User: The target is a clan AA aspartic protease from Thermoprotei.

Target sequence: MGLRVKVKICYNNKCVEENALLNTGFETDEPVVSLPVRLAENLGLNILSSVEFEDPGFTKGTAYFGDYVMLEVSLNNESRGIKAKALITPGEEEAIVSDKCIEELGLVLDLRKGKVWFT

Starting minibinder: SQNMSREDMIRVTRILIRHVENGAVKGAVRIRVRFRGKDYDIEYSAQMKREHGQAAVEETLSKFRKLLKALLQ

Folding the sequences together gives this model.
Amino acid sequence: MGLRVKVKICYNNKCVEENALLNTGFETDEPVVSLPVRLAENLGLNILSSVEFEDPGFTKGTAYFGDYVMLEVSLNNESRGIKAKALITPGEEEAIVSDKCIEELGLVLDLRKGKVWFT
Amino acid sequence: SQNMSREDMIRVTRILIRHVENGAVKGAVRIRVRFRGKDYDIEYSAQMKREHGQAAVEETLSKFRKLLKALLQ
């Protein structure tokens, strides 16, 4: 339920390909991609610090900032890549792309038609 | 509420052990979990290493390894 795109995420010499959720409500000061712990483990991603959060529904948790990764989106024989800070979020099952990633990649989201393209 | 699975607890703990061992942790990291009725709250930071040296590293690793051992039983 939401718009997803195929992404390639690389750290050092390792890459994974995933469908990632585009989440404009995931607001960040810089490009951030949220990753399940399994993907962070597969990439060999460093954990540099932790951050604690509380949702309005009184959910508390811990997430972990990792190193920067390369986040590449491919659409209609075109691709664009950006450098994004990794946020490792236990309990998440998919990669989630922040608003700043969407902005920097120049993605246009048409929720009615379920389509995504580059500007 | 964040209900971290046993598998994710294991994965996070293993990653944290590796990065404390390798000196990759640059800020502060924490794991807070409840497992089989016992609470674990383990914190480490680069500042603790600067202030207390390798002893802080070894004490932290001992705590993470205890948690990992409990998770694997």

Reply: All structures and binding outcomes here are computer predictions, not measurements.

User: Is the Arg32Pro mutant predicted to be the better binder?

Reply: Yes, it is predicted better than the start and becomes the reference. Arg32, in the binder's first strand, forms a salt bridge with target Glu52, whereas proline only grazes target Thr62 and Tyr64. These contacts don't explain the gain.

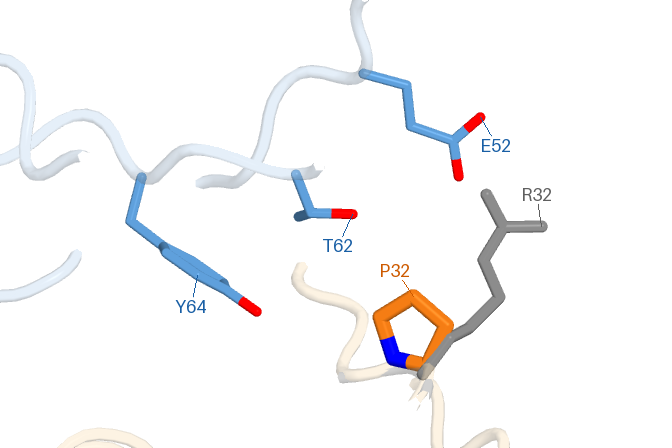
Arg32Pro, with the old side chain gray, the new one orange, and target Glu52, Thr62 and Tyr64 blue. Throughout, dashed lines are the polar contacts of just the one model drawn; only those that persist from model to model count as bonds in the text.

User: Could Val29Ile give the binder a tighter hold?

Reply: No, the predicted hold stays similar, so valine remains. Both branched side chains rest against target Ser49 from the first strand. Binder Leu16 gains contact with target Tyr64, without evident benefit.

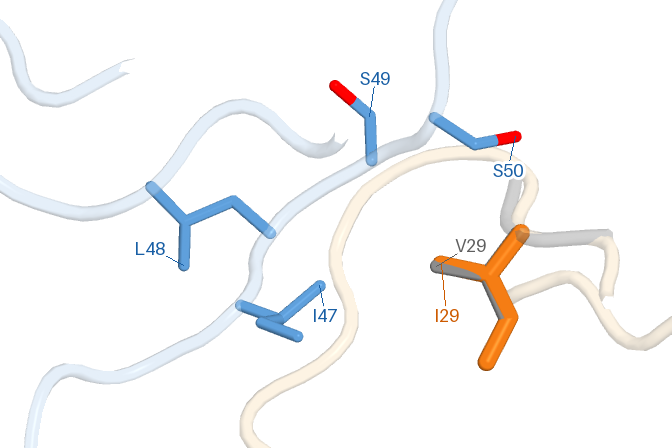
Val29Ile beside target Ile47 through Ser50.

User: Does Leu16Phe reduce how well the binder holds on?

Reply: Yes, the modelled hold is reduced. Leucine, in the first helix, sits against target Ile47. Phenylalanine also reaches target Tyr64, but binder Lys26 loses its backbone hydrogen bond to target Leu48, suggesting that the ring's bulk disturbs the neighboring loop.

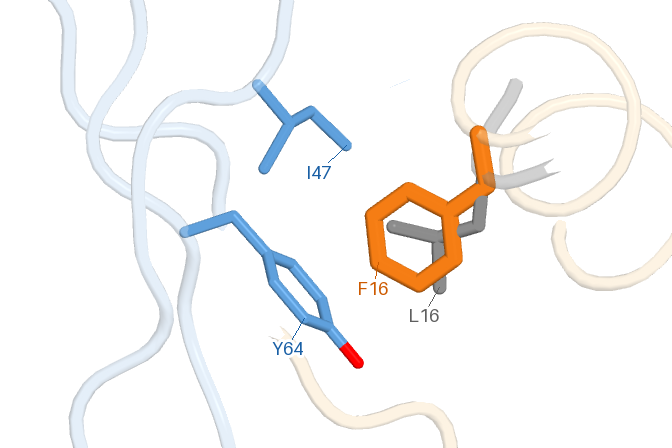
Leu16Phe with target Ile47 and Tyr64.

User: Is Lys26Met expected to bind better?

Reply: Yes, it is predicted far better and becomes the reference. This loop position keeps its backbone hydrogen bond to target Leu48, while binder Arg14 gains a salt bridge with target Glu41. An uncharged side chain may suit the nonpolar Leu48 better than lysine does.

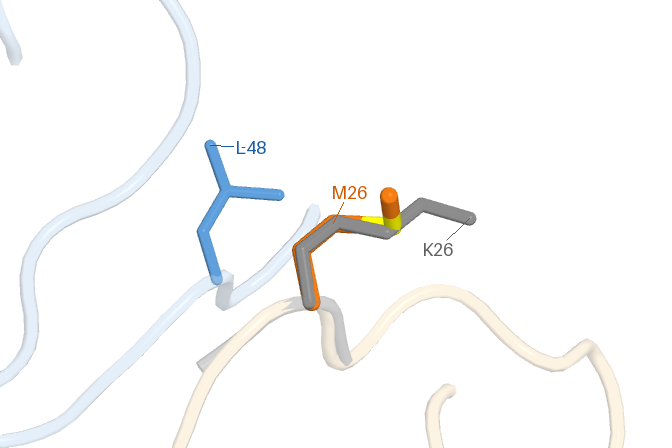
Lys26Met beside target Leu48.

User: Could Val25Met tighten the hold?

Reply: No, a looser hold is predicted. The loop valine brushes target Ile47 and Leu48, and methionine only Ile47. Binder Ala24 loses contact with target Asn46, and binder Met26 its backbone bond to Leu48, so valine may help shape the loop.

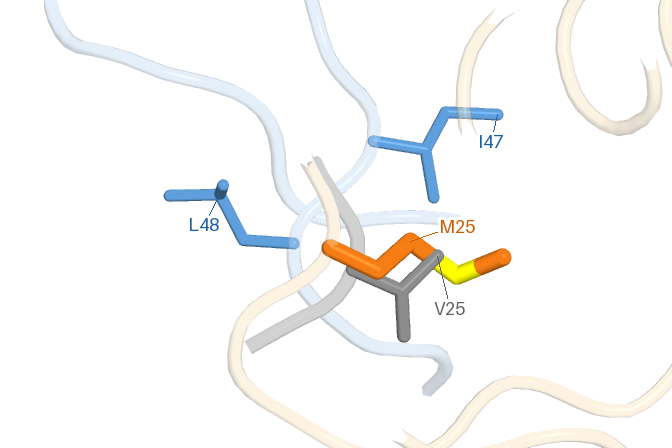
Val25Met near target Ile47 and Leu48.

User: Does Ala24Leu weaken the hold?

Reply: Yes, the computed hold is far weaker. Alanine in this loop nestles against target Asn46, whereas leucine only skims target Asn46, Ile47 and Leu48, and binder Arg14 loses its salt bridge. The site probably has room for only a small side chain.

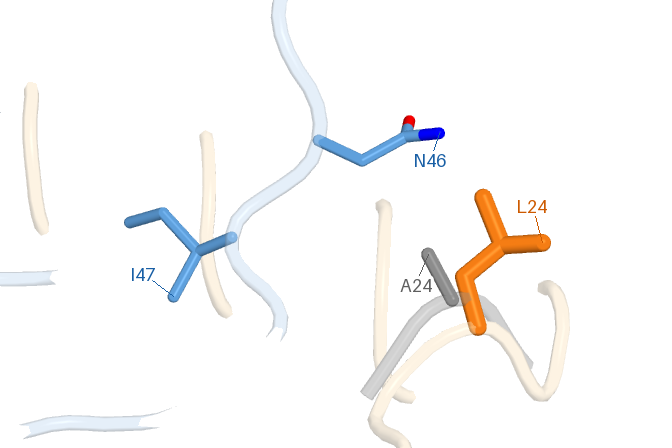
Ala24Leu with target Asn46 and Ile47.

User: Is Arg11Glu predicted to be the better binder?

Reply: No, it is predicted far worse. From the first helix, arginine lies against target Val37, Arg38 and Glu41, forming a salt bridge with the last. The mutant cannot be placed reliably, so its contacts are unknown, but repulsion from Glu41 is a plausible cause.

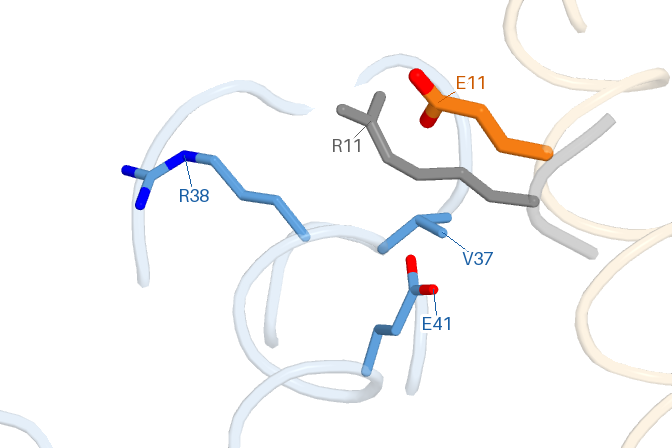
Arg11Glu with target Val37, Arg38 and Glu41.

User: Could His19Ser give a tighter hold?

Reply: Yes, a far tighter hold is predicted, making this the reference. Histidine, in the first helix, hydrogen-bonds to the backbone of target Leu45 and Ile47. Serine keeps the Ile47 bond and the contacts with target Asn46 and Ile47. Binder Ile15 now reaches target Ala40, and binder Asn22 hydrogen-bonds to Asn46, so the smaller residue may let the helix settle closer.

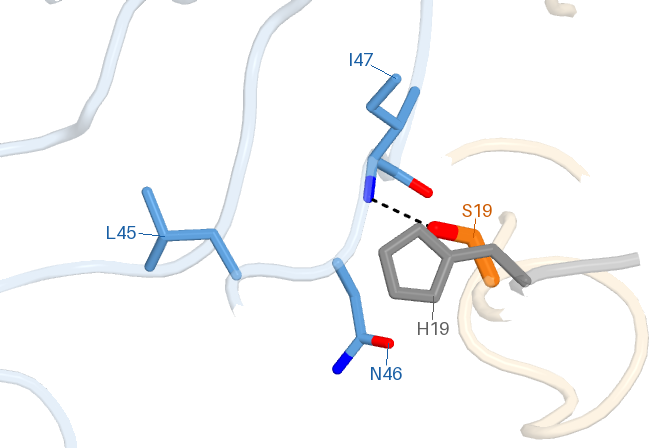
His19Ser beside target Leu45, Asn46 and Ile47.

User: Does Pro32Leu loosen the hold?

Reply: No, the predicted hold is about the same, and proline stays. Its light touch on target Thr62 and Tyr64 gives way to no lasting contact, suggesting that touch contributes little.

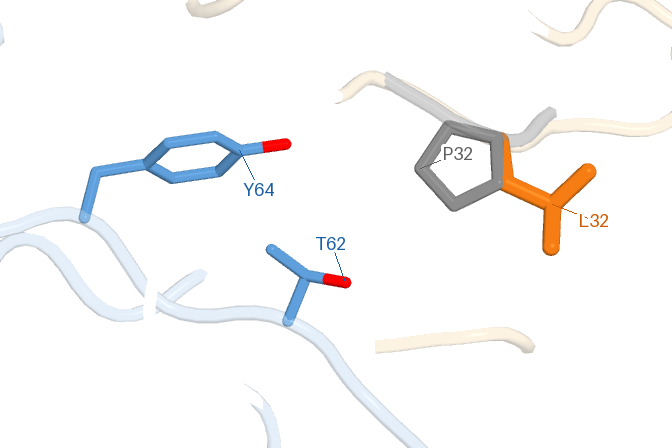
Pro32Leu with target Thr62 and Tyr64.

User: Is Ile31Leu predicted to bind better?

Reply: No, it is predicted comparable. Either isomer only grazes target Tyr64 from the first strand, which may be why moving the branch matters little.

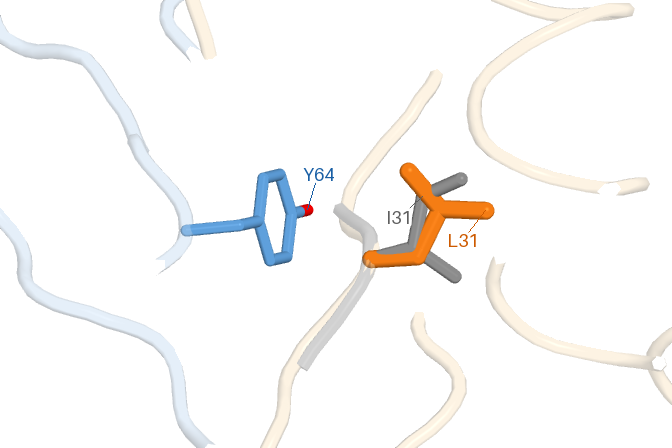
Ile31Leu near target Tyr64.

User: Could Ala28Lys strengthen the hold?

Reply: No, the modelled hold stays similar. This strand residue keeps its backbone-to-backbone hydrogen bond with target Ser50, though a second bond to that serine disappears. The pairing seems to depend little on the side chain.

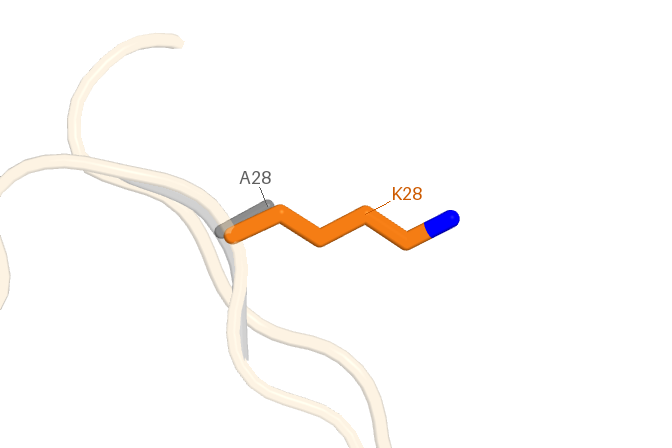
Ala28Lys, with no target residue close enough to draw.

User: Does Ile15Phe reduce the hold?

Reply: Yes, the predicted hold is reduced. Isoleucine, in the first helix, fits against target Ala40, Glu41 and Ile47. Phenylalanine adds target Leu45, Asn46 and Ile88, and binder Leu16 reaches target Tyr64. However, binder Asp8, Arg14 and Arg18 lose interactions with target Val37, Glu41 and Gly44, respectively. The ring may gain its contacts by displacing the helix.

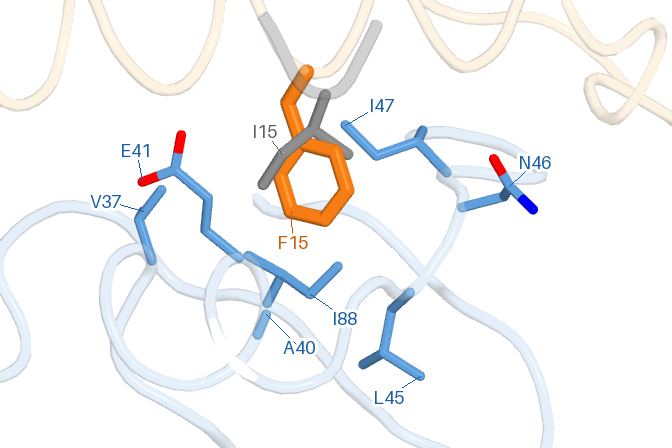
Ile15Phe among target residues including Ala40, Glu41, Ile47 and Ile88.

User: Is Asp8Gln expected to be the better binder?

Reply: No, it is predicted comparable. Aspartate, early in the first helix, touches target Val37 and Pro90 and hydrogen-bonds to the Gly91 backbone. Glutamine still touches Val37 but bonds to target Glu93 and the Pro90 backbone. Binder Val12 gains contact with Pro90 while binder Met26 loses its packing against target Leu48, so the changes may cancel.

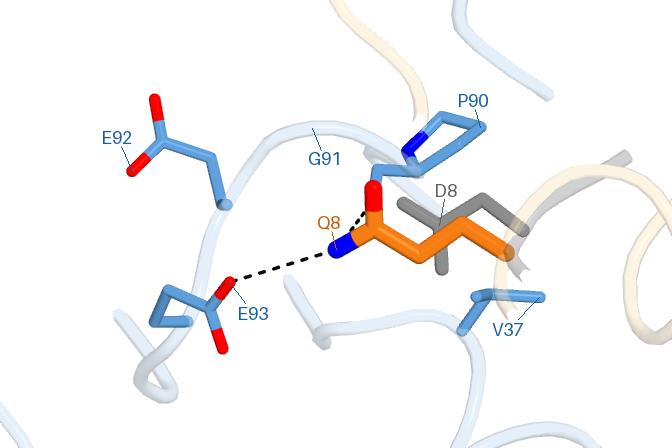
Asp8Gln with target Val37 and Pro90 through Glu93.

User: Could Gly27Ser tighten the hold?

Reply: No, the computed hold stays similar. Both loop residues bond to target Leu48 backbone to backbone, which requires no side chain.

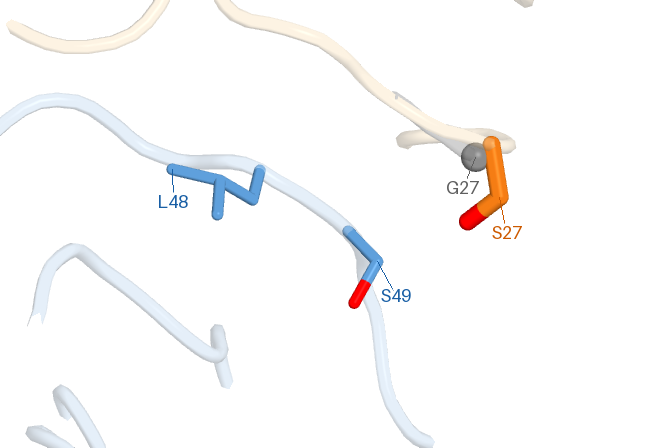
Gly27Ser beside target Leu48 and Ser49.

User: Does Arg11Lys weaken the hold?

Reply: No, the predicted hold is essentially unaffected. Lysine preserves the contacts with target Val37, Arg38 and Glu41, including the salt bridge. Set beside the glutamate mutant, this suggests that a long, positive side chain is what counts.

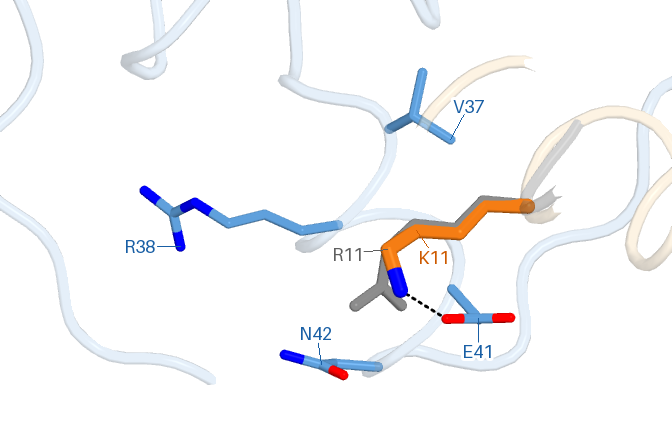
Arg11Lys with target Val37, Arg38, Glu41 and Asn42.

User: Is Gln2Asn predicted to bind better?

Reply: No, it is predicted comparable. In the binder's opening loop, the shorter amide trades contact with target Gly61 for a hydrogen bond to the target's Thr62 backbone, apparently an even exchange.

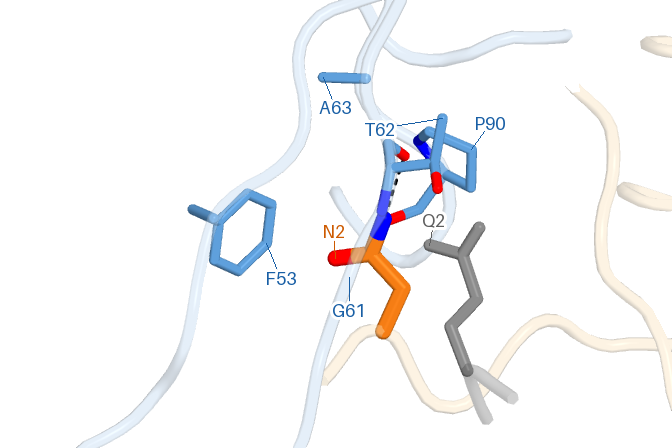
Gln2Asn near target Gly61, Thr62 and Pro90, with the old binder laid onto the new pose.

User: Could Pro32Trp give a firmer hold?

Reply: No, the modelled hold stays similar. Proline brushes target Thr62 and Tyr64, whereas tryptophan finds no stable contact, and binder Arg30 loses its salt bridge with target Glu52. Since proline, leucine and tryptophan fare alike, the earlier gain may come from removing Arg32.

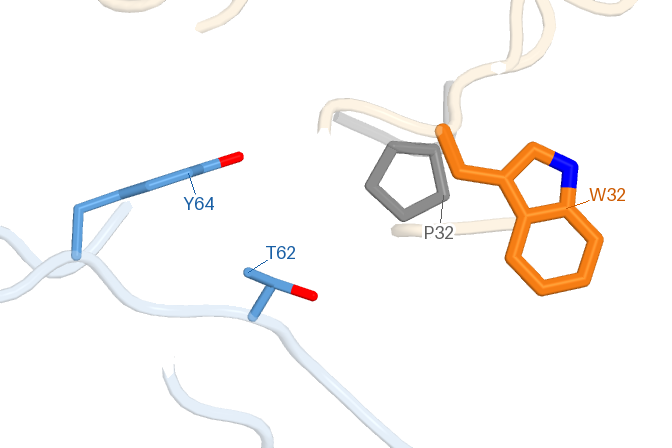
Pro32Trp with target Thr62 and Tyr64.

User: Does Arg18Leu reduce the hold?

Reply: No, the predicted hold is much the same. Arginine, in the first helix, touches target Gly44 and hydrogen-bonds to the Leu45 backbone, while leucine only skims target Asn46. Binder Met26 also loses its packing against target Leu48. The contacts don't explain why these losses are tolerated.

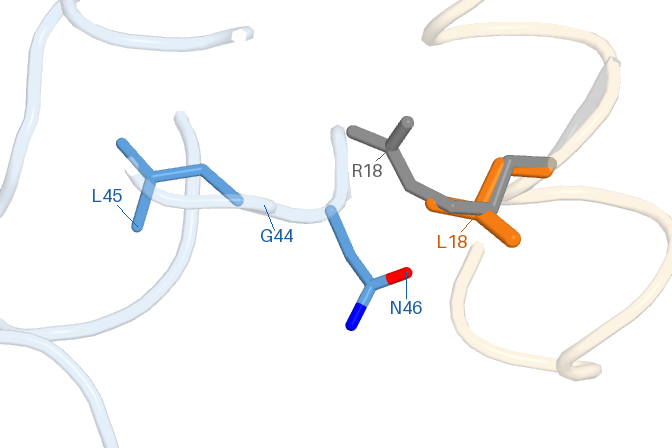
Arg18Leu near target Gly44, Leu45 and Asn46.

User: Which design comes out best overall?

Reply: The reference carrying Arg32Pro, Lys26Met and His19Ser. It is predicted to bind far better than the start, with a confidently modelled interface.

Its sequence: SQNMSREDMIRVTRILIRSVENGAVMGAVRIPVRFRGKDYDIEYSAQMKREHGQAAVEETLSKFRKLLKALLQ

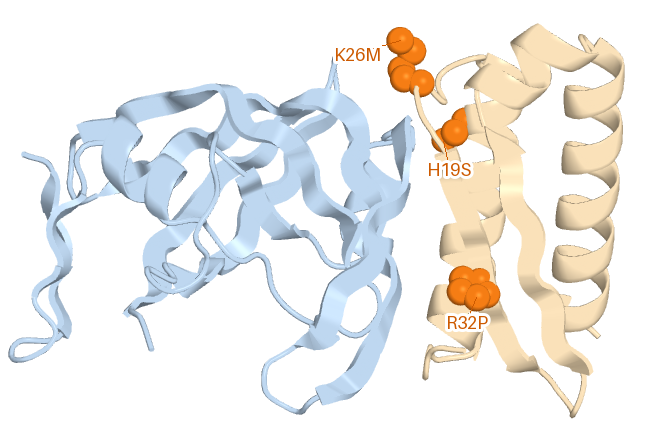
The final complex, with the target pale blue, the binder pale orange, and side chains that differ from the start as orange spheres.

User: What does this target want from a binder?

Reply: The predictions favor a helix lying across target Val37, Glu41 and Ile47, followed by a loop and strand whose backbone, at binder positions 26 to 28 and 30, hydrogen-bonds to target Leu48, Ser50 and Tyr64.

On the binder's helix, they favor arginine or lysine at 11, medium aliphatic side chains at 15 and 16, and a small serine at 19. Beyond it, they favor compact Ala24 and Val25, methionine over lysine at 26, and a nonpolar residue over arginine at 32.

They disfavor a negative charge facing target Glu41, phenylalanine at binder positions 15 or 16, and extra bulk at 24 or 25. A larger side chain can touch more of the target yet lower predicted binding, apparently by costing its neighbors their contacts.